# Minibinder variants against the PaxB peptidase domain

The target is the peptidase C39 domain of the exotoxin translocation ATP-binding protein PaxB from Pasteurella aerogenes.

Target sequence: MEPLMSFKQKNDYGLHALVILAQYHNIAVSPEEIKHKFDPEGKGIDLVAWLLAAKSFELKAKKVKKSIDRLPFIHLPALIWRDDGQHFILTKIDTQTNRYLIFDLEERNPKVLSAVEFQQVFQGNVILL

Starting binder, the first baseline: QSFLELYKEELAEADAGVGDDASTTTITTTTITATIKAQDKYVEEKGTPKHKRLWKRAKKTEGPSVLMLKAFELMFLMDAEAEQ

Backbone model:
Amino acid sequence: MEPLMSFKQKNDYGLHALVILAQYHNIAVSPEEIKHKFDPEGKGIDLVAWLLAAKSFELKAKKVKKSIDRLPFIHLPALIWRDDGQHFILTKIDTQTNRYLIFDLEERNPKVLSAVEFQQVFQGNVILL
Amino acid sequence: QSFLELYKEELAEADAGVGDDASTTTITTTTITATIKAQDKYVEEKGTPKHKRLWKRAKKTEGPSVLMLKAFELMFLMDAEAEQ
Repeated sequence: MEPLMSFKQKNDYGLHALVILAQYHNIAVSPEEIKHKFDPEGKGIDLVAWLLAAKSFELKAKKVKKSIDRLPFIHLPALIWRDDGQHFILTKIDTQTNRYLIFDLEERNPKVLSAVEFQQVFQGNVILL
Repeated sequence: QSFLELYKEELAEADAGVGDDASTTTITTTTITATIKAQDKYVEEKGTPKHKRLWKRAKKTEGPSVLMLKAFELMFLMDAEAEQ
């Protein structure tokens, strides 16, 4: 349960990520229509609803489970899904320094994470686009 | 001044012009605006001529979400090169 996030922003990070990633793929979306169709109770879009919403406007997305050592081989940007709703977008990996460039949806800013920091926040769930 | 410091200043300014009940579209737009303004300043202050050309081309050719993520990628490159 994330009541402070829900009260403070009146948004969910999954929905925000979906808008960003759809636009990245040249798909115009209405976050209001997505919310009404796929999160009518306003509790924040869950993983199944996220994937159904993406499918509804032809954004090809697939949830996979990945270990960290497989991440350099996936297409980026990708959405890193967390069970606590603190999702973030993985935008680039520097394999020479083992550093991870992410967009933090809660803080609404970029971050550069070390390998140790990334391991602490990565739960294995990736949405490939 | 670091990119993140510039960005947080720009984000605070963009958010100040927006009500507490902003839509997801407005939140995304203010985030992109803050990113572009911060990267303009960061490239001007710290960028090599190559960085400036890359940023100018990206602004000319890319849509908003692509431009935002490319700004972060260029900042990442600039910081990595400065550490060498």

All structures here are predictions, and every effect on binding is computed from them rather than measured.

## 1. What happens when binder Ile27 becomes threonine?

I27T, in helix 2, scores below the baseline and is dropped. Both residues rest against target Arg108 and hydrogen-bond to it through their backbone. Elsewhere, the contact with target His16 passes from binder Thr24 to Thr28, and helix 4 loses some packing against target Tyr24 and Thr91. The contacts at position 27 do not explain the decline, though the smaller, more polar threonine may cover the arginine's hydrocarbon stem less well.

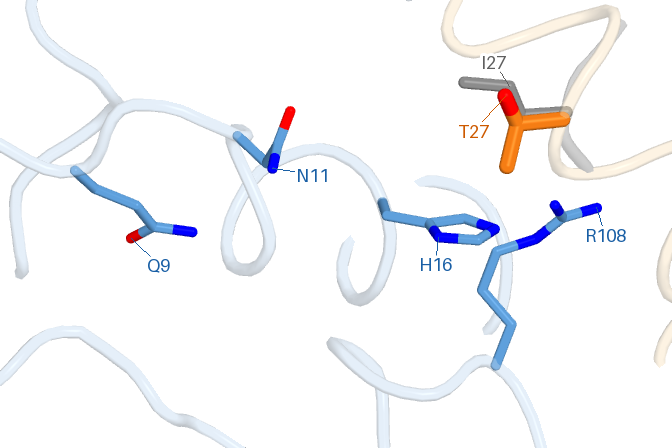
I27T near target His16 and Arg108, with the old side chain in gray, the new one in orange and target residues in blue. These views use one predicted model apiece and draw its polar contacts as dashes; the text follows the consensus of the predictions, so the two can differ.

## 2. How does phenylalanine fare at binder position 24?

With T24F, computed binding goes down, so Thr24 stays. This helix 2 threonine touches target Leu15, His16 and Pro31. The ring keeps those partners and adds Gln9, Lys10 and Val19, while binder Met68 loses touch with target Ile20. Accommodating the ring may shift the binder enough to offset the added packing.

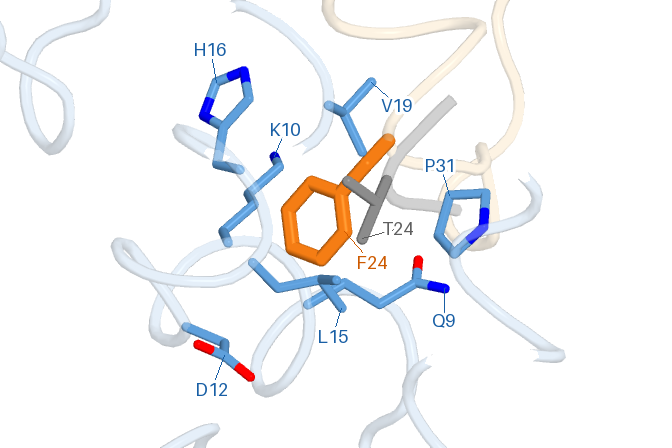
T24F among target Gln9, Lys10, Leu15, His16, Val19 and Pro31.

## 3. What does glutamine do in place of binder Tyr7?

Y7Q scores about level with the baseline and is not kept. From helix 1, tyrosine lies along target Arg108, Asn109 and Pro110 and hydrogen-bonds to the Arg108 backbone. Glutamine preserves the bond but packs only against Asn109. New contacts may compensate: binder Leu4 reaches target Pro110, and binder Asp21 and Ala22 form backbone hydrogen bonds with target Lys8.

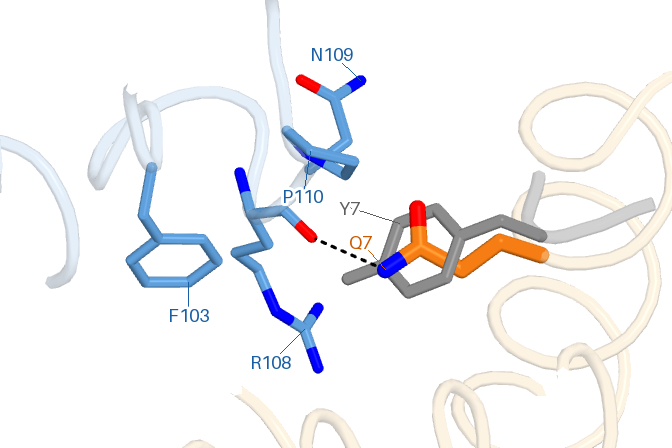
Y7Q beside target Arg108, Asn109 and Pro110.

## 4. What follows from aromatic residues at binder positions 4, 15 and 27?

L4Y, D15W and I27Y together score far below the baseline and are discarded. In the baseline, helix 1 sets Leu4 against target Asn109 and Asp15 in a salt bridge with target Arg108, which Ile27 in helix 2 also contacts. The variant cannot be placed reliably on the target, so its contacts are unknown. Losing the charge and crowding the arginine are plausible causes, but no single change can be blamed.

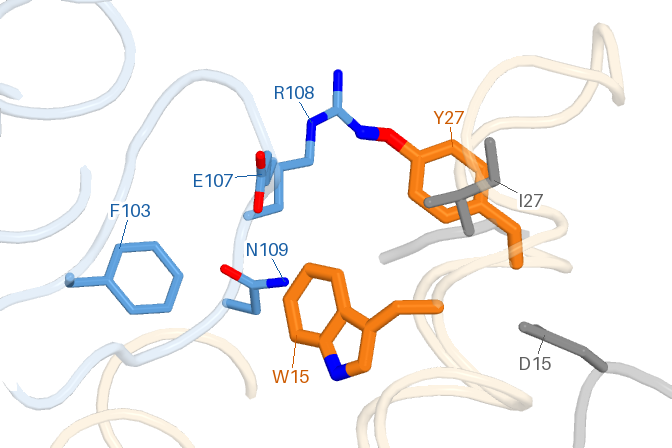
D15W and I27Y near target Glu107, Arg108 and Asn109, with the old binder laid onto the new pose.

## 5. What is the effect of adding a hydroxyl to binder Phe76?

F76Y, in helix 4, sends computed binding down, and the baseline stands. Phenylalanine nestles among target Lys92, Asp94, Arg99, Leu101 and Val112. Tyrosine hydrogen-bonds to target Asp94 and Thr97 but keeps only the packing with Asp94 and Val112. Binder Phe3 and Tyr7 also come away from target Pro110. The new bonds apparently do not repay the lost nonpolar contact.

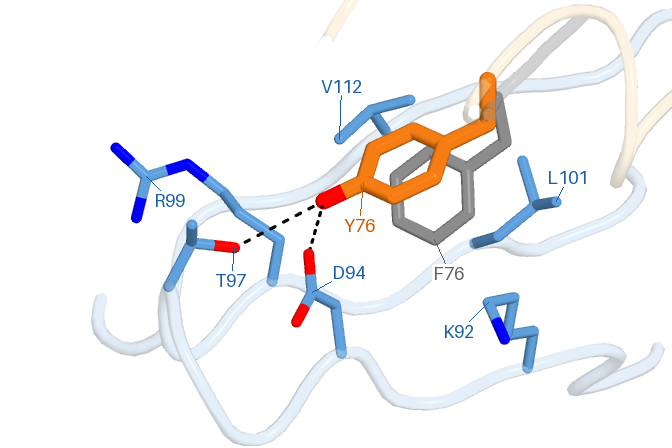
F76Y with target Lys92, Asp94, Thr97, Arg99, Leu101 and Val112.

## 6. How does methionine compare with binder Phe72?

The F72M variant scores below the baseline and is set aside. Phe72, in helix 4, meets target Phe103 and Pro110, and methionine extends to Thr91 and Leu101 as well. However, binder Ser65, Met68 and Leu69 lose their packing against target Tyr24, Ile20 and Thr91, respectively. The flexible chain may gain its reach at the expense of how the rest of the helix sits.

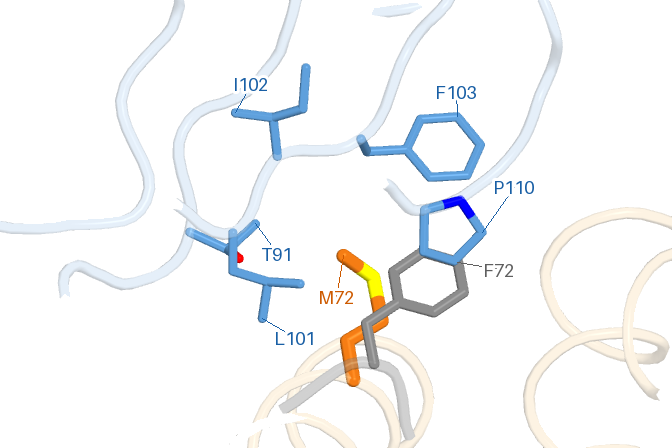
F72M facing target Thr91, Leu101, Phe103 and Pro110.

## 7. What do larger side chains do at binder positions 66, 68 and 76?

Computed binding goes down sharply with V66F, M68Y and F76W, and none is retained. Each of these helix 4 residues keeps its target partners and adds others. Phe66 adds Gln23 and Asn26 to Tyr24, Tyr68 adds Phe103 to Ile20, and Trp76 adds Ile93 and Tyr100 to the pocket around Leu101.

Meanwhile, binder Ser65 loses its hydrogen bond to target Gln23 and its packing with Tyr24. The combined bulk may keep the helix from settling, although the individual effects cannot be separated.

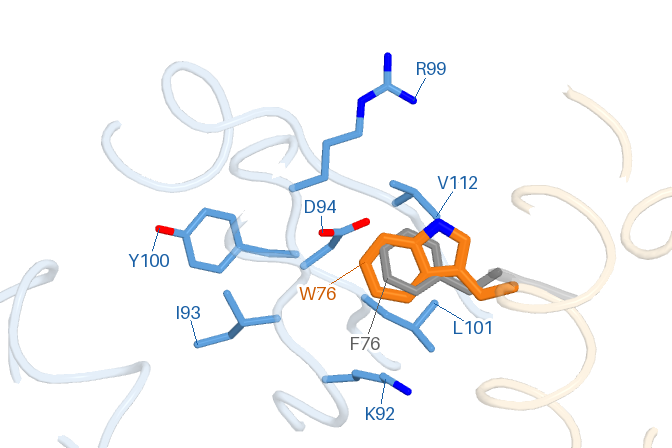
F76W among target Lys92, Ile93, Asp94, Arg99, Tyr100, Leu101 and Val112.

## 8. What happens when isoleucine replaces binder Thr31?

T31I leaves computed binding about the same, and threonine remains. In helix 2, Thr31 touches target Phe103 and hydrogen-bonds to target Arg108. Isoleucine packs against both but has no hydroxyl for that bond, and binder Ile27 and Thr30 also lose their hold on Arg108. Added nonpolar contact seems roughly to balance these losses.

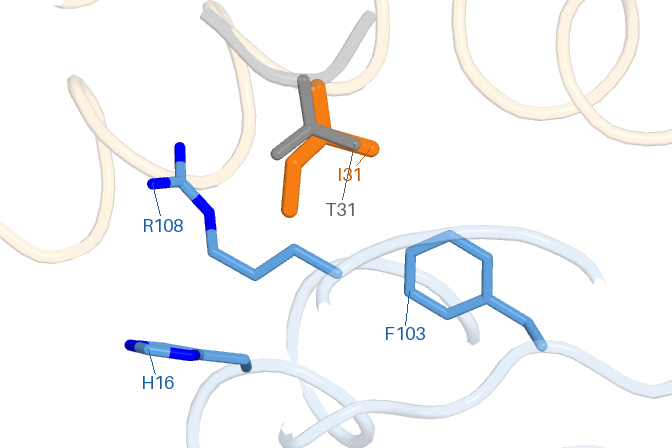
T31I near target His16, Phe103 and Arg108.

## 9. What does an extra methyl group do at binder Ser65?

S65T scores above the baseline and becomes the new baseline. Like serine, this helix 4 threonine sits against target Ile20, Gln23 and Tyr24 and hydrogen-bonds to Gln23. Serine's bond to the Ile20 backbone disappears, as does binder Met68's contact with Ile20. The contacts alone do not account for the gain, but the methyl group may fill this partly nonpolar site more snugly.

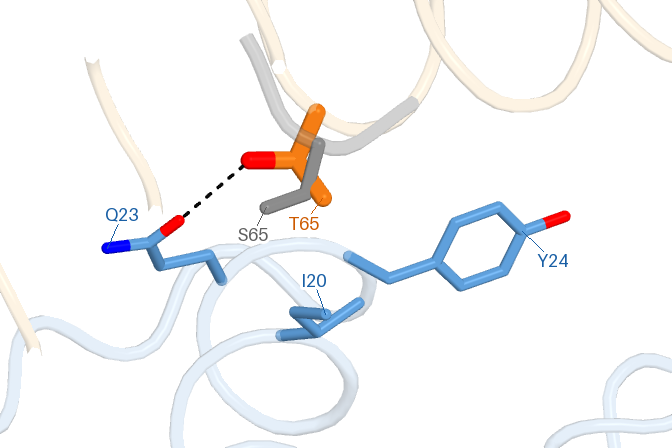
S65T against target Ile20, Gln23 and Tyr24.

## 10. How does valine compare with binder Thr28?

Computed binding goes up with T28V, which joins S65T in the baseline. Before the change, this helix 2 threonine hydrogen-bonds to target His16. Valine, similar in shape but with a methyl for the hydroxyl, instead lies against target Val19 and Ile20, while binder Ile27 picks up contact with His16. A nonpolar side chain probably suits this hydrophobic face of the target helix better.

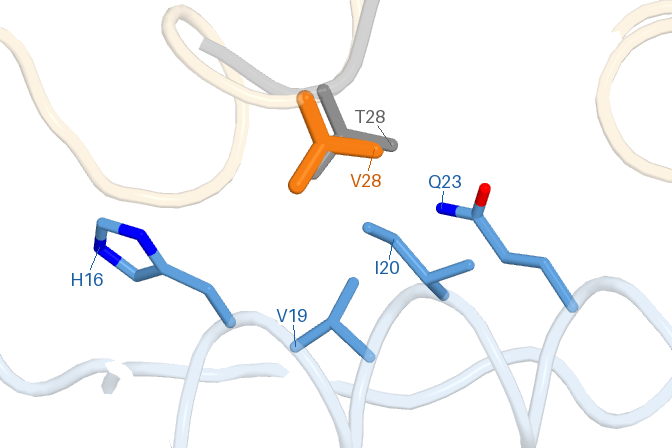
T28V beside target His16, Val19, Ile20 and Gln23.

## 11. What comes of changing binder Ser23, Val66 and Phe76 together?

The variant with S23D, V66Q and F76I scores far below the baseline and goes no further. Loop position 23 only grazes target Glu32, before and after. Gln66 keeps valine's contact with target Tyr24 and adds hydrogen bonds to that residue's backbone and to target Asn26.

Ile76 retains target Leu101 and Val112 but gives up Lys92, Asp94 and Arg99, and the salt bridge from binder Glu83 to Arg99 breaks. An underfilled pocket at position 76 is a reasonable suspect, though the other changes may contribute.

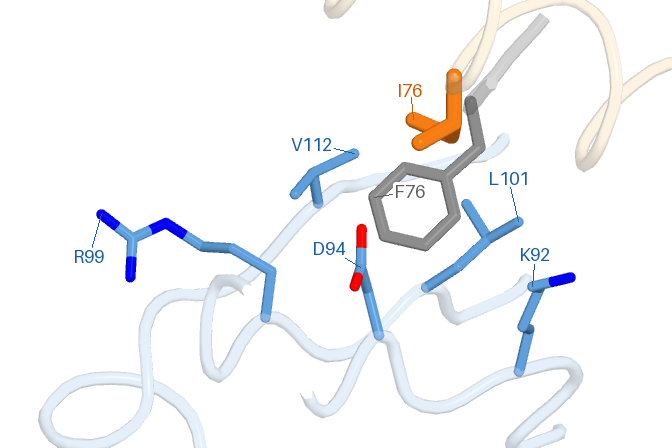
F76I with target Lys92, Asp94, Arg99, Leu101 and Val112.

## 12. What happens when bulk is redistributed along binder helix 4?

L69F, F72L and A80L together score slightly above the baseline, and all three are carried forward. Phe69 keeps leucine's contacts with target Tyr24, Pro77 and Thr91 and adds Ile20 and Ile89. Leu72 holds target Pro110 but releases Phe103, which binder Met68 now touches. Leu80 reaches target Asp94, where alanine had no consistent partner. The small gain may reflect better distributed packing, and it belongs to the set as a whole.

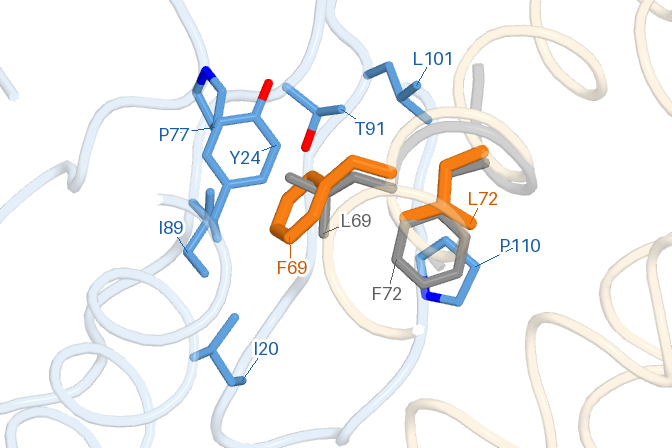
L69F and F72L near target Ile20, Tyr24, Pro77, Ile89, Thr91 and Pro110.

## 13. What does a negative charge do at binder position 25?

With T25D, computed binding is essentially unchanged, and the baseline keeps Thr25. This helix 2 threonine just brushes target Pro31, whereas aspartate rests against it. The carboxylate gains no salt bridge or hydrogen bond, which may be why the closer contact matters little.

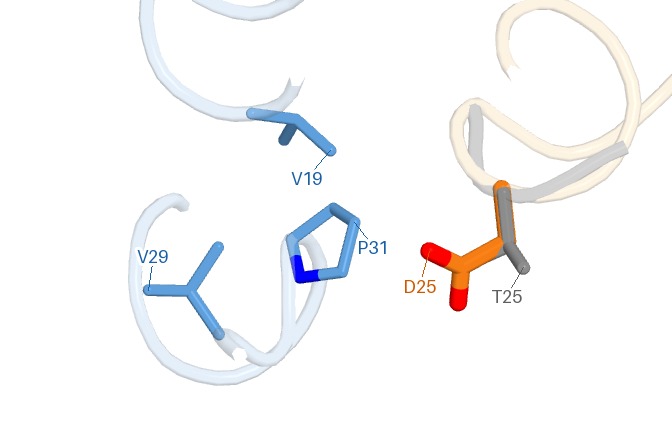
T25D near target Val19, Val29 and Pro31.

## 14. What is the effect of adding a hydroxyl to binder Phe3?

F3Y scores on a par with the baseline and is not adopted. Either ring in helix 1 leans on target Pro110, suggesting that the hydroxyl adds little. A salt bridge appears between binder Asp20 and target Lys8 without a clear benefit.

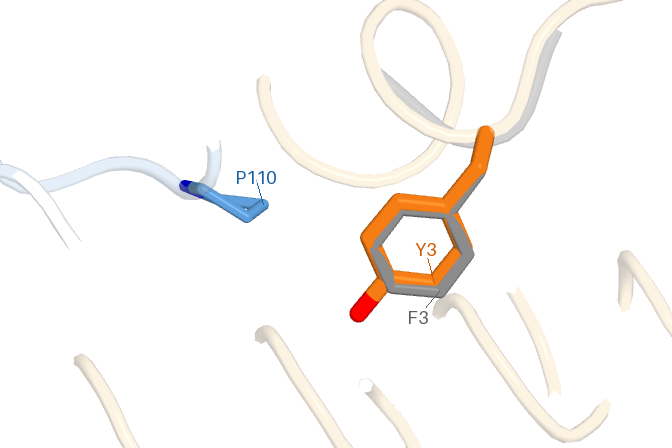
F3Y beside target Pro110.

## 15. What does a positive charge do at binder position 23?

Computed binding holds about steady with S23R, so serine stays. Where serine scarcely reaches target Glu32, arginine forms a salt bridge with it. On a loop, the cost of ordering a long side chain and displacing water may cancel that attraction.

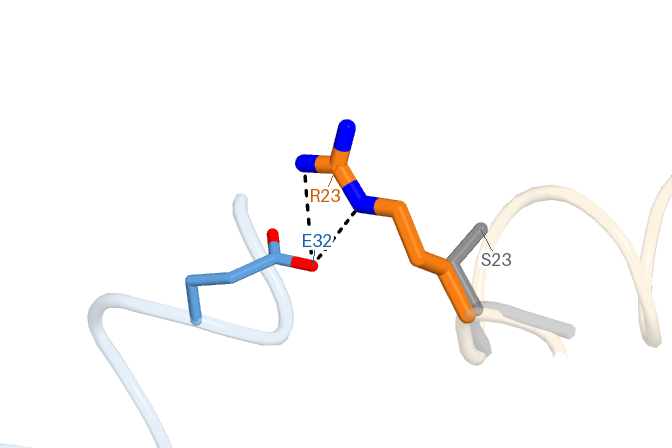
S23R beside target Glu32.

## Which design scores highest, and what does the target favor?

The best design is variant 12, which carries T28V, S65T, L69F, F72L and A80L. It scores far above the starting binder, and its interface is predicted with confidence.

Final sequence: QSFLELYKEELAEADAGVGDDASTTTIVTTTITATIKAQDKYVEEKGTPKHKRLWKRAKKTEGPTVLMFKALELMFLMDLEAEQ

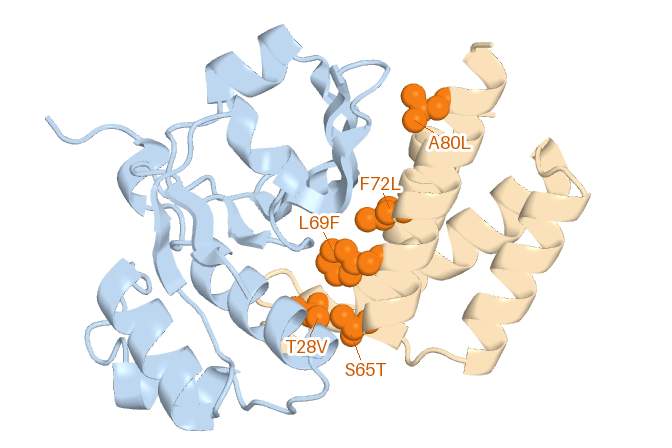
The final complex, with the target in pale blue, the binder in pale orange and the side chains that differ from the start as orange spheres.

Along binder helix 4, the predictions favor closely fitted, mostly nonpolar side chains. Thr65 suits the patch formed by target Ile20, Gln23 and Tyr24, and Phe69, Leu72 and Leu80 are slightly favored as a group. Phenylalanine is the preferred residue tried at position 76, in the pocket by target Leu101 and Val112, with binder Glu83 pairing with target Arg99 nearby.

In helix 2, the predictions favor nonpolar Val28 against target Val19 and Ile20, isoleucine over threonine at 27, and threonine over phenylalanine at 24. The best design surrounds target Arg108 with binder Tyr7, Leu11, Ile27, Thr30, Thr31 and the negatively charged Asp15. Binder positions 3, 7, 23, 25 and 31 tolerate the single changes tried without clear gain.

The predictions argue against tyrosine at 76, methionine at 72, and loading several large aromatics at once around target Arg108 or along helix 4. They also disfavor extra contacts or hydrogen bonds that come at the cost of existing nonpolar packing.